# Mutating a Nanobody Against a Cold Shock Protein Surface

The surface of the target covered by this binder has two characters. Part of it is a greasy patch built from strand residues, and beside that lie acidic side chains and a flexible, glycine-rich loop. The target is a cold shock CspA family protein from Rhodospirillales, a family best known for binding nucleic acids. The binder is a nanobody, a single antibody domain that makes contact through three loops, CDR1, CDR2 and CDR3.

The structures and effects described here come from a prediction model, not from measurement, and may not reflect real binding.

Target sequence: MSFIHEIDASAVEVSHDGGGYDSGDPDGETIDGVVKFFSVDKGFGFVTPDGGGKDVYVGSRALESSGLSVLDPGQRVRMLCRMGKKGPMAGKVELI

Starting nanobody sequence: QVQLVESGGGLVQAGGSLRLSCAASGFTSSIKKMGWYRQAPGKEREFVAAISVKFGFTYYADSVKGRFTISRDNAKNTVYLQMNSLKPEDTAVYYCAVARTRDIRIPENVDYWGQGTQVTVSS

Folding the sequences together gives this model.
Amino acid sequence: MSFIHEIDASAVEVSHDGGGYDSGDPDGETIDGVVKFFSVDKGFGFVTPDGGGKDVYVGSRALESSGLSVLDPGQRVRMLCRMGKKGPMAGKVELI
Amino acid sequence: QVQLVESGGGLVQAGGSLRLSCAASGFTSSIKKMGWYRQAPGKEREFVAAISVKFGFTYYADSVKGRFTISRDNAKNTVYLQMNSLKPEDTAVYYCAVARTRDIRIPENVDYWGQGTQVTVSS
């Protein structure tokens, strides 16, 4: 996560984005989905929401804060989402 | 003053399709979630489908997954429910619902209800 990733700026403060599922941002939303891909080299991936809608961006930072290092296509995950500059992005991720 | 106006209900044979719409007006701030509930005679009002206005995520009751599709007009506060492969058990009054802050899938969290539109599936 370097200076050129607008995701860092749109990910906002950690305490603001992921400060607990029930106490945090009223605009946040918990959703389940299936991993589309994750690139370790690029440090990001996308998850397809179960019910439909835009794919959710997942950065390596969200994985690290969730105790994960990688996601494989087809894995099922639960995510606390926020709106980033380019669309929904995960703040927390757990395998389910 | 908030208004939710449903339309598109009617009588249809099993296997047929209907499209409901709900136009929301009178809101001064963002609507967080819009959706649909239904109530058959003698039953409790039950969740059908919802869409997150901000994120575009969609939610469905298990009984309608794969048959119903919720969508929203990006240019206005209007949601649609495309109902395909209709069954007699889908017969109900369908209500538009809006939740501002809480989980719309819990009926006590719904802040505004529409007047309802009757859907009747025969045979």

Residues are numbered sequentially along each chain, not by an antibody scheme. In the starting model, CDR2 of the nanobody does most of the work. Its Phe55 lies against target residues Asp27, Glu29, Cys81, Arg82, Met83 and Pro88, while its Phe57 covers target Glu29, Ile31, Pro49, Val56, Cys81 and Pro88. Binder Lys54 pairs with target Asp27 and also touches Met83. Binder Ser52 and Tyr59 hydrogen-bond to target Glu29, and binder Thr58 bonds to the Gly51 and Gly52 backbone. From CDR1, binder Lys32 and Lys33 form salt bridges with target Asp27 and Glu29.

Each variant below is compared with the best design so far, and its mutations are kept only if it becomes the new best.

## Arg102Tyr

This mutation replaced a long, charged CDR3 side chain with an aromatic one. In the starting model, Arg102 had no lasting contact with the target. The predicted effect was negative, so Arg102 stayed. The model could not place Tyr102 reliably, and since the old residue touched nothing, the contacts do not explain the loss.

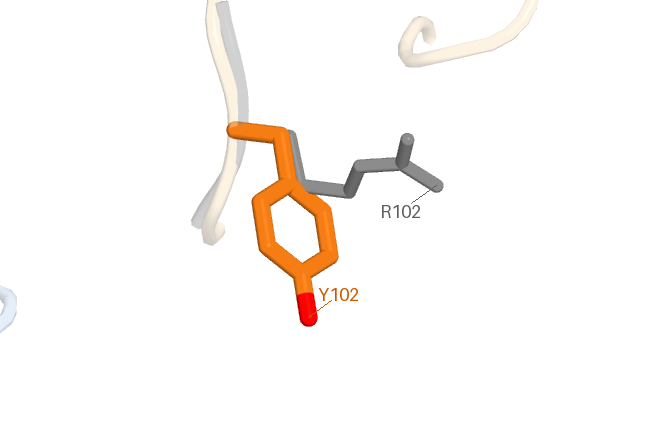
Close-up of Arg102Tyr, with the old side chain in gray and the new one in orange; no target residue is close enough to be drawn in blue. Throughout, dashed lines are the polar contacts of just the one model drawn; a bond that most other predictions lack is treated as absent in the text.

## Ser29Arg

Ser29, in CDR1, also made no steady contact with the target. The mutation to arginine added length and positive charge. It was predicted to be tolerated, with affinity about unchanged, and it was not carried forward. The binder's pose shifted, but Arg29 only grazed target Glu13. So marginal a contact between opposite charges probably adds little.

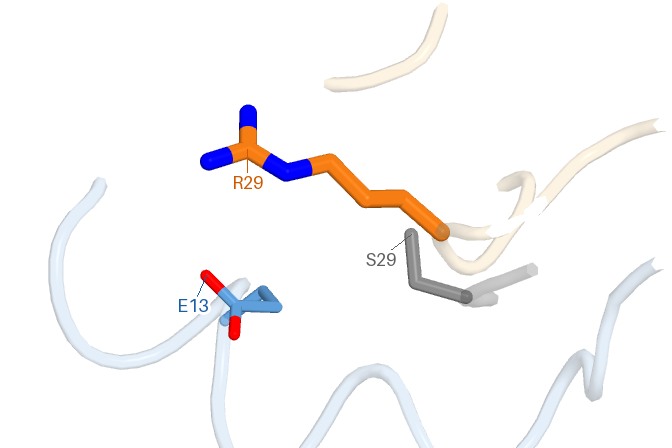
Close-up of Ser29Arg, with target residue Glu13.

## Phe57Leu

Phe57 sits in CDR2 over the greasy patch, touching target Glu29, Ile31, Pro49, Val56, Cys81 and Pro88. Leucine keeps the hydrophobic character but loses the aromatic ring. The variant was much less likely to bind, by the model, and Phe57 was retained. No dependable position was found for Leu57. The smaller, non-aromatic side chain probably covers the patch less well.

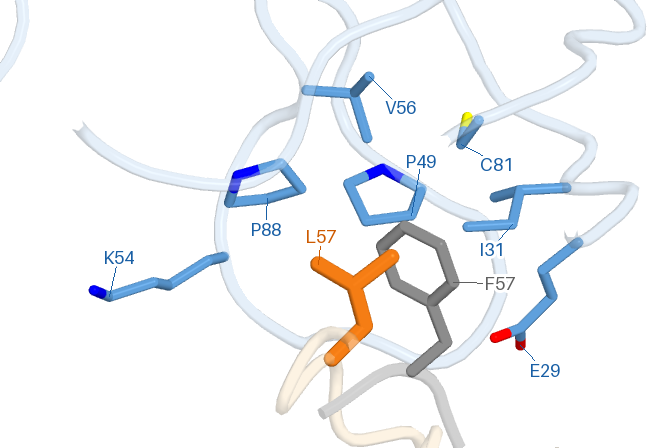
Close-up of Phe57Leu, with target residues Glu29, Ile31, Pro49, Lys54, Val56, Cys81 and Pro88.

## Lys33Asp

In CDR1, Lys33 formed a salt bridge with target Glu29. This mutation reversed its charge. It was predicted to be damaging, and the best design so far kept its lysine. The new side chain had no reliable placement, but a likely reason is that an aspartate here would face a glutamate, and like charges repel.

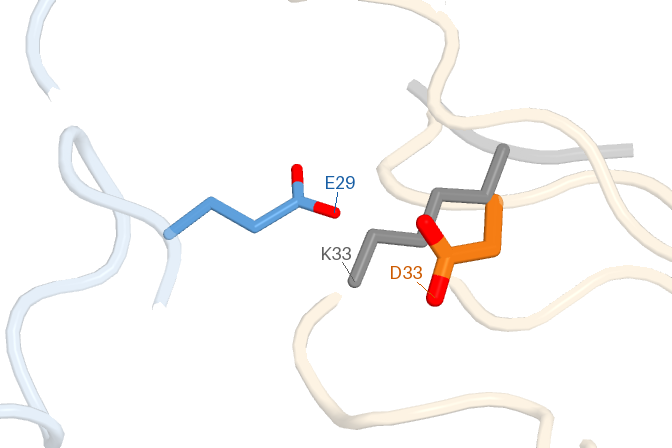
Close-up of Lys33Asp, with target residue Glu29.

## Phe57Tyr

Here Phe57, still covering the same greasy patch, gained a hydroxyl group while keeping its ring. The model expected almost no change in affinity, and the variant was not adopted. The pose shifted: Tyr57 lay against target Ile31, Pro49, Gly51, Gly52 and Gly53 and hydrogen-bonded to the Lys54 backbone. Binder Lys32 and Lys33 gained contacts around target Glu29 and Thr30, while binder Tyr59 lost its hydrogen bond to Glu29. These gains and losses may roughly cancel.

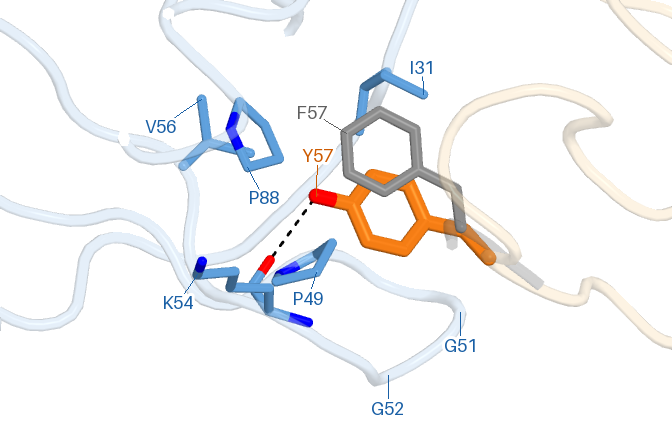
Close-up of Phe57Tyr, with target residues Ile31, Pro49, Gly51, Gly52, Lys54, Val56 and Pro88.

## Phe57Met

Methionine at position 57 is hydrophobic and flexible, and it replaced the same broad phenylalanine contact. The mutation was predicted to destabilize the complex strongly, so Phe57 remained. The model gave no trustworthy placement for Met57. As with leucine, hydrophobicity without an aromatic ring appears not to be enough.

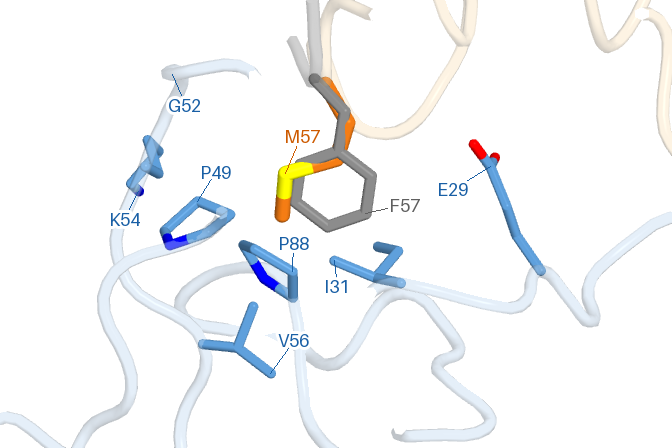
Close-up of Phe57Met, with target residues Glu29, Ile31, Pro49, Gly52, Lys54, Val56 and Pro88.

## Lys54Tyr

Binder Lys54, in CDR2, formed a salt bridge with target Asp27 and lay against Met83. Tyrosine offers a ring but no positive charge. This variant was expected to reduce affinity severely, and the lysine was kept. Tyr54 could not be positioned with any certainty. Losing the charge that paired with Asp27 is a plausible cause.

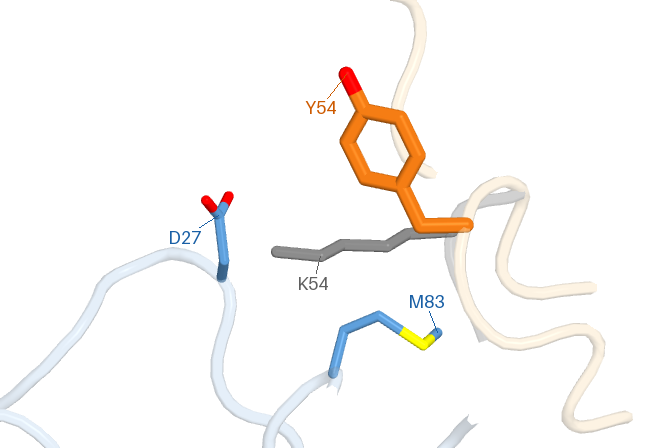
Close-up of Lys54Tyr, with target residues Asp27 and Met83.

## Phe55Tyr

Phe55, at the center of CDR2, touched target Asp27, Glu29, Cys81, Arg82, Met83 and Pro88. The mutation added a single hydroxyl group to its ring. The predicted effect was strongly negative, and Phe55 stayed. With no reliable pose for Tyr55, the cause is uncertain, though a polar group may fit poorly in this largely hydrophobic contact.

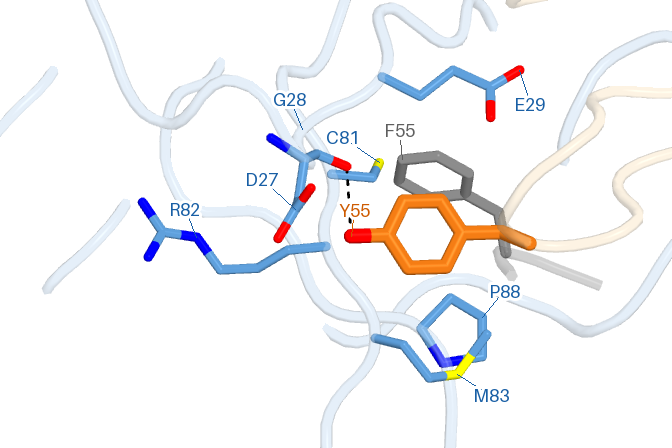
Close-up of Phe55Tyr, with target residues Asp27, Gly28, Glu29, Cys81, Arg82, Met83 and Pro88.

## Lys33Gln

Lys33, still bridged to target Glu29, was changed to glutamine, which is polar but uncharged. The mutation was predicted to be advantageous, and Gln33 was carried forward in a new best design. Gln33 hydrogen-bonded to Glu29 and lay against it. The pose shifted, and elsewhere binder Lys32 bonded to the Gly28 backbone, Tyr59 reached Ile31 and Arg102 reached Asp22. A neutral, polar side chain seems able to serve Glu29 without a full charge.

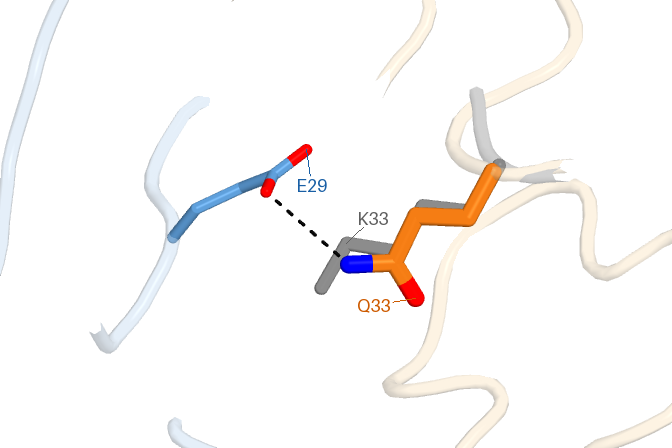
Close-up of Lys33Gln, with target residue Glu29.

## Phe55Ser

In the new best design, Phe55 touched target Glu29, Cys81, Arg82, Met83 and Pro88. Serine is small and polar. The model expected a large loss of affinity, so the phenylalanine was retained. Ser55 had no dependable placement, but it is too small to replace the hydrophobic surface of the ring.

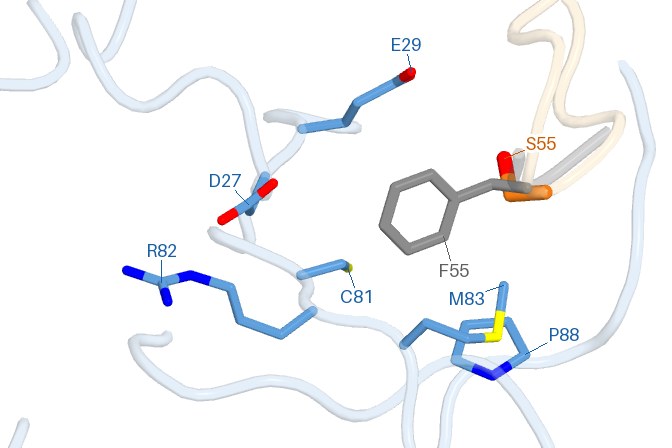
Close-up of Phe55Ser, with target residues Asp27, Glu29, Cys81, Arg82, Met83 and Pro88.

## Phe57Thr

Phe57 now covered target Ile31, Pro49, Val56, Cys81 and Pro88. Threonine is much smaller and partly polar. The variant was less likely to bind, by the model, and was set aside. Thr57 touched Gly51 and hydrogen-bonded to the Gly52 backbone, but its contacts with the greasy patch were gone. Contacts from binder Gln33, Tyr59 and Arg105 also disappeared, although Phe55 reached Ile31. The new hydrogen bond probably could not make up for the lost hydrophobic cover.

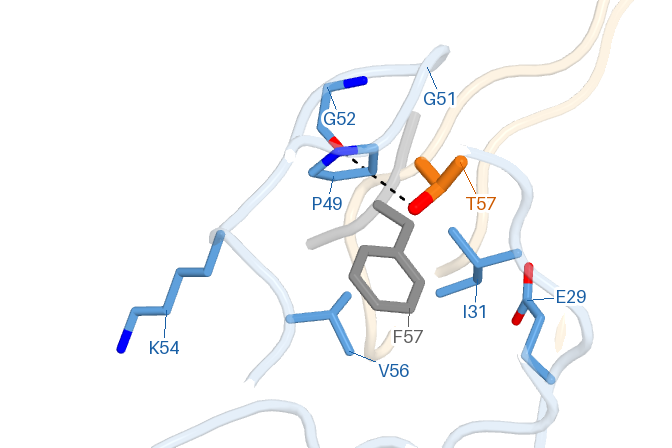
Close-up of Phe57Thr, with target residues Glu29, Ile31, Pro49, Gly51, Gly52, Lys54 and Val56.

## Lys32Ser, Phe57Gln, Asp103Met and Asp111Tyr

Four mutations were made together. Lys32 had lain against target Glu29 and bonded to the backbone of Asp25, Pro26 and Gly28. Phe57 covered the greasy patch, Asp103 touched Tyr21 and Asp22, and Asp111 had no steady contact. The combination was predicted to be highly damaging, and none of it was kept. None of the new side chains was placed reliably. Loss of the Phe57 ring may have contributed, but the shares cannot be separated.

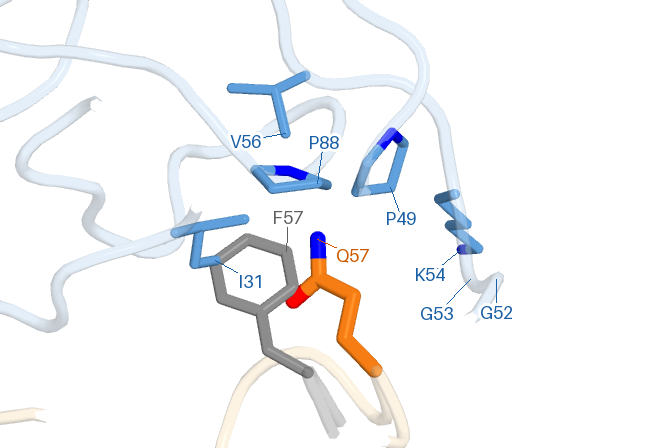
Close-up of Phe57Gln, with target residues Ile31, Pro49, Gly52, Gly53, Lys54, Val56 and Pro88.

## Arg105Leu

Arg105, in CDR3, lay against target Tyr21 and hydrogen-bonded to the Thr30 backbone. Leucine removed both its charge and its hydrogen-bonding ability. The mutation was expected to reduce affinity, and Arg105 was kept. In the shifted pose Leu105 had no steady contact, and target Glu29 lost its packing with binder Gln33 and its hydrogen bond with Ser52. Leucine's inability to form the side-chain hydrogen bond is a likely part of the reason.

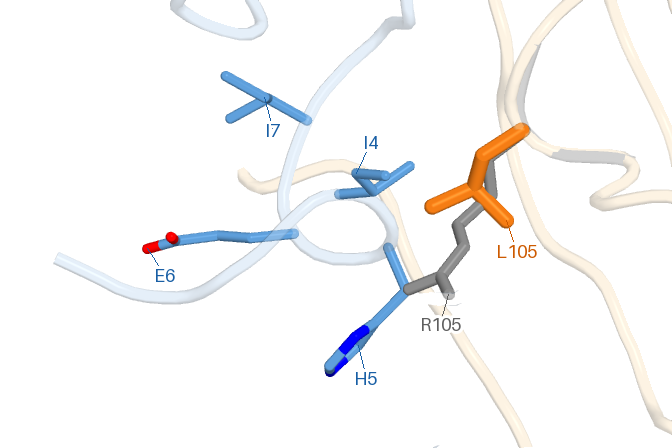
Close-up of Arg105Leu, with target residues Ile4, His5, Glu6 and Ile7.

## Thr58Met

Thr58, in CDR2, used its side chain to hydrogen-bond to the backbone of target Gly51. Methionine is longer and nonpolar. The variant was predicted to stabilize the complex, and Met58 joined Gln33 in the new best design. The old hydrogen bond gave way to contact with Gly52. The larger side chain may offer more surface to this glycine-rich loop.

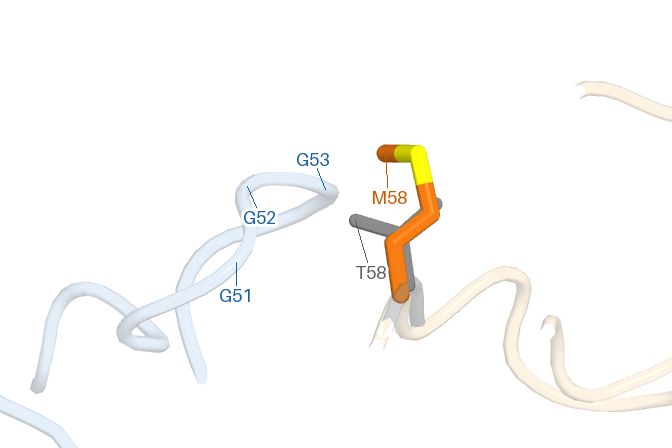
Close-up of Thr58Met, with target residues Gly51, Gly52 and Gly53.

## Phe55Arg

Phe55 still touched target Glu29, Cys81, Arg82, Met83 and Pro88. Arginine is long enough to reach widely but carries a positive charge. The predicted effect was very unfavorable, and the mutation was dropped. Arg55 had no trustworthy pose. Placing a charge against a mostly hydrophobic contact that also includes target Arg82 is a probable problem.

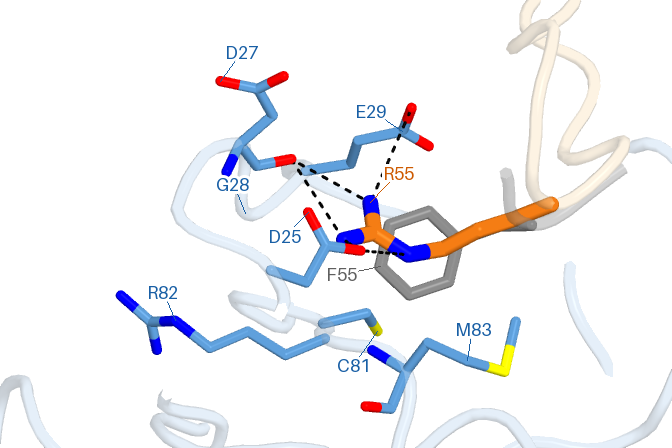
Close-up of Phe55Arg, with target residues Asp25, Asp27, Gly28, Glu29, Cys81, Arg82 and Met83.

## Phe55Gly

Glycine replaced the same phenylalanine, removing the whole side chain. By the model, the variant was far less likely to bind, and Phe55 remained. Gly55 was not positioned reliably, but with no side chain it cannot supply the missing hydrophobic contact.

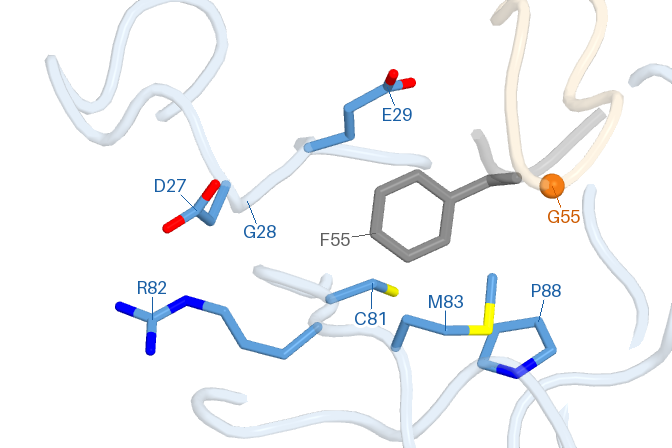
Close-up of Phe55Gly, with target residues Asp27, Gly28, Glu29, Cys81, Arg82, Met83 and Pro88.

## Gln33Asp, Phe55Leu, Phe57His and Tyr59Arg

This variant changed four contact residues at once. Gln33 and Tyr59 both hydrogen-bonded to target Glu29, with Tyr59 also touching Ile31, while Phe55 and Phe57 covered the greasy patch. The complex was predicted to be greatly destabilized, and all four mutations were rejected. No new side chain had a reliable pose. Losing both phenylalanines may well matter, but no single mutation can be blamed.

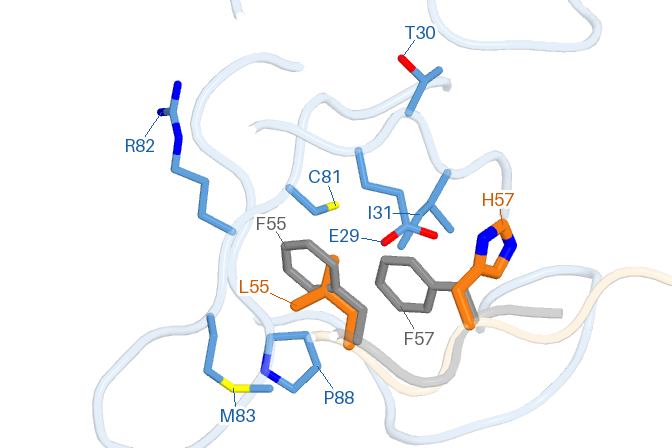
Close-up of Phe55Leu and Phe57His, with target residues Glu29, Thr30, Ile31, Cys81, Arg82, Met83 and Pro88.

## Gly56Glu, Arg102Tyr, Ile106Leu and Asn109Ser

Gly56, in CDR2, only brushed target Gly52 and Gly53. The other three mutations were in CDR3, where Arg102 formed a salt bridge with target Asp22, Ile106 touched Asp22, and Asn109 hydrogen-bonded to it. Together the four were expected to enhance affinity, and all were carried forward. Tyr102 now lay against target Gly28 and Glu29, and binder Phe57 regained contact with Glu29. Glu56, Leu106 and Ser109 had no steady contact, and some bonds from Lys32 were lost. The benefit belongs to the group, since none of its members was tested alone in this background.

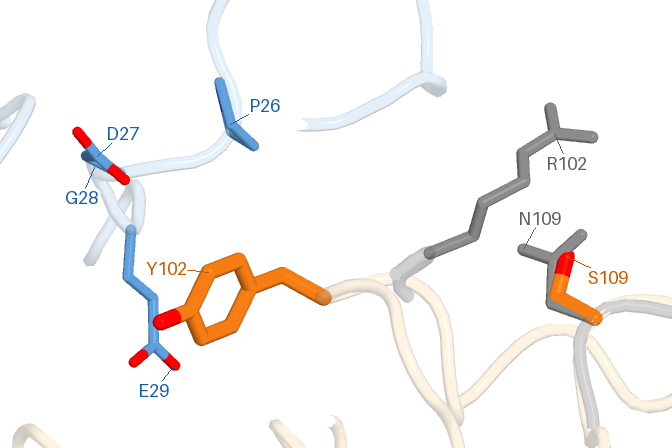
Close-up of Arg102Tyr and Asn109Ser, with target residues Pro26, Asp27, Gly28 and Glu29.

## The final design

The last variant is the best overall. It carries Lys33Gln, Thr58Met, Gly56Glu, Arg102Tyr, Ile106Leu and Asn109Ser, and its predicted improvement over the starting nanobody is large.

Final nanobody sequence: QVQLVESGGGLVQAGGSLRLSCAASGFTSSIKQMGWYRQAPGKEREFVAAISVKFEFMYYADSVKGRFTISRDNAKNTVYLQMNSLKPEDTAVYYCAVARTYDIRLPESVDYWGQGTQVTVSS

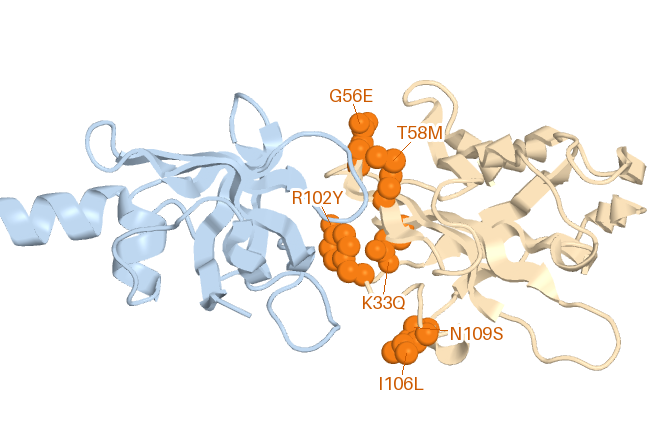
The whole final complex, with the target in pale blue, the binder in pale orange and the side chains that differ from the start as orange spheres.

## What this target wants from a binder

The predictions favor a CDR2 built around two aromatic residues. At binder position 55, phenylalanine covers target Cys81, Arg82 and Met83, and every single replacement tried, even tyrosine, brought a large predicted loss. At position 57, an aromatic ring over target Ile31, Pro49, Val56 and Pro88 is favored: tyrosine was about as good as phenylalanine, threonine was worse, and leucine and methionine were much worse. Glutamine and histidine appeared there only in failed combinations, so their own effects remain unknown.

Around this core, polar partners suit the acidic side chains. Lysine is favored at position 54, near target Asp27 and Met83, though tyrosine was the only alternative tried. At position 33, facing target Glu29, neutral glutamine was preferred to lysine, and aspartate is best avoided. Arginine at 105 was preferred to leucine. Binder Ser52 and Tyr59 also hydrogen-bond to Glu29 in the final model, but neither was tested alone.

Beside the glycine-rich loop, methionine at position 58 was favored over threonine. Tyrosine at 102 depends on context: it was unfavorable alone in the starting design, yet part of a favorable group later. Whether its partners or the changed background made the difference is unresolved.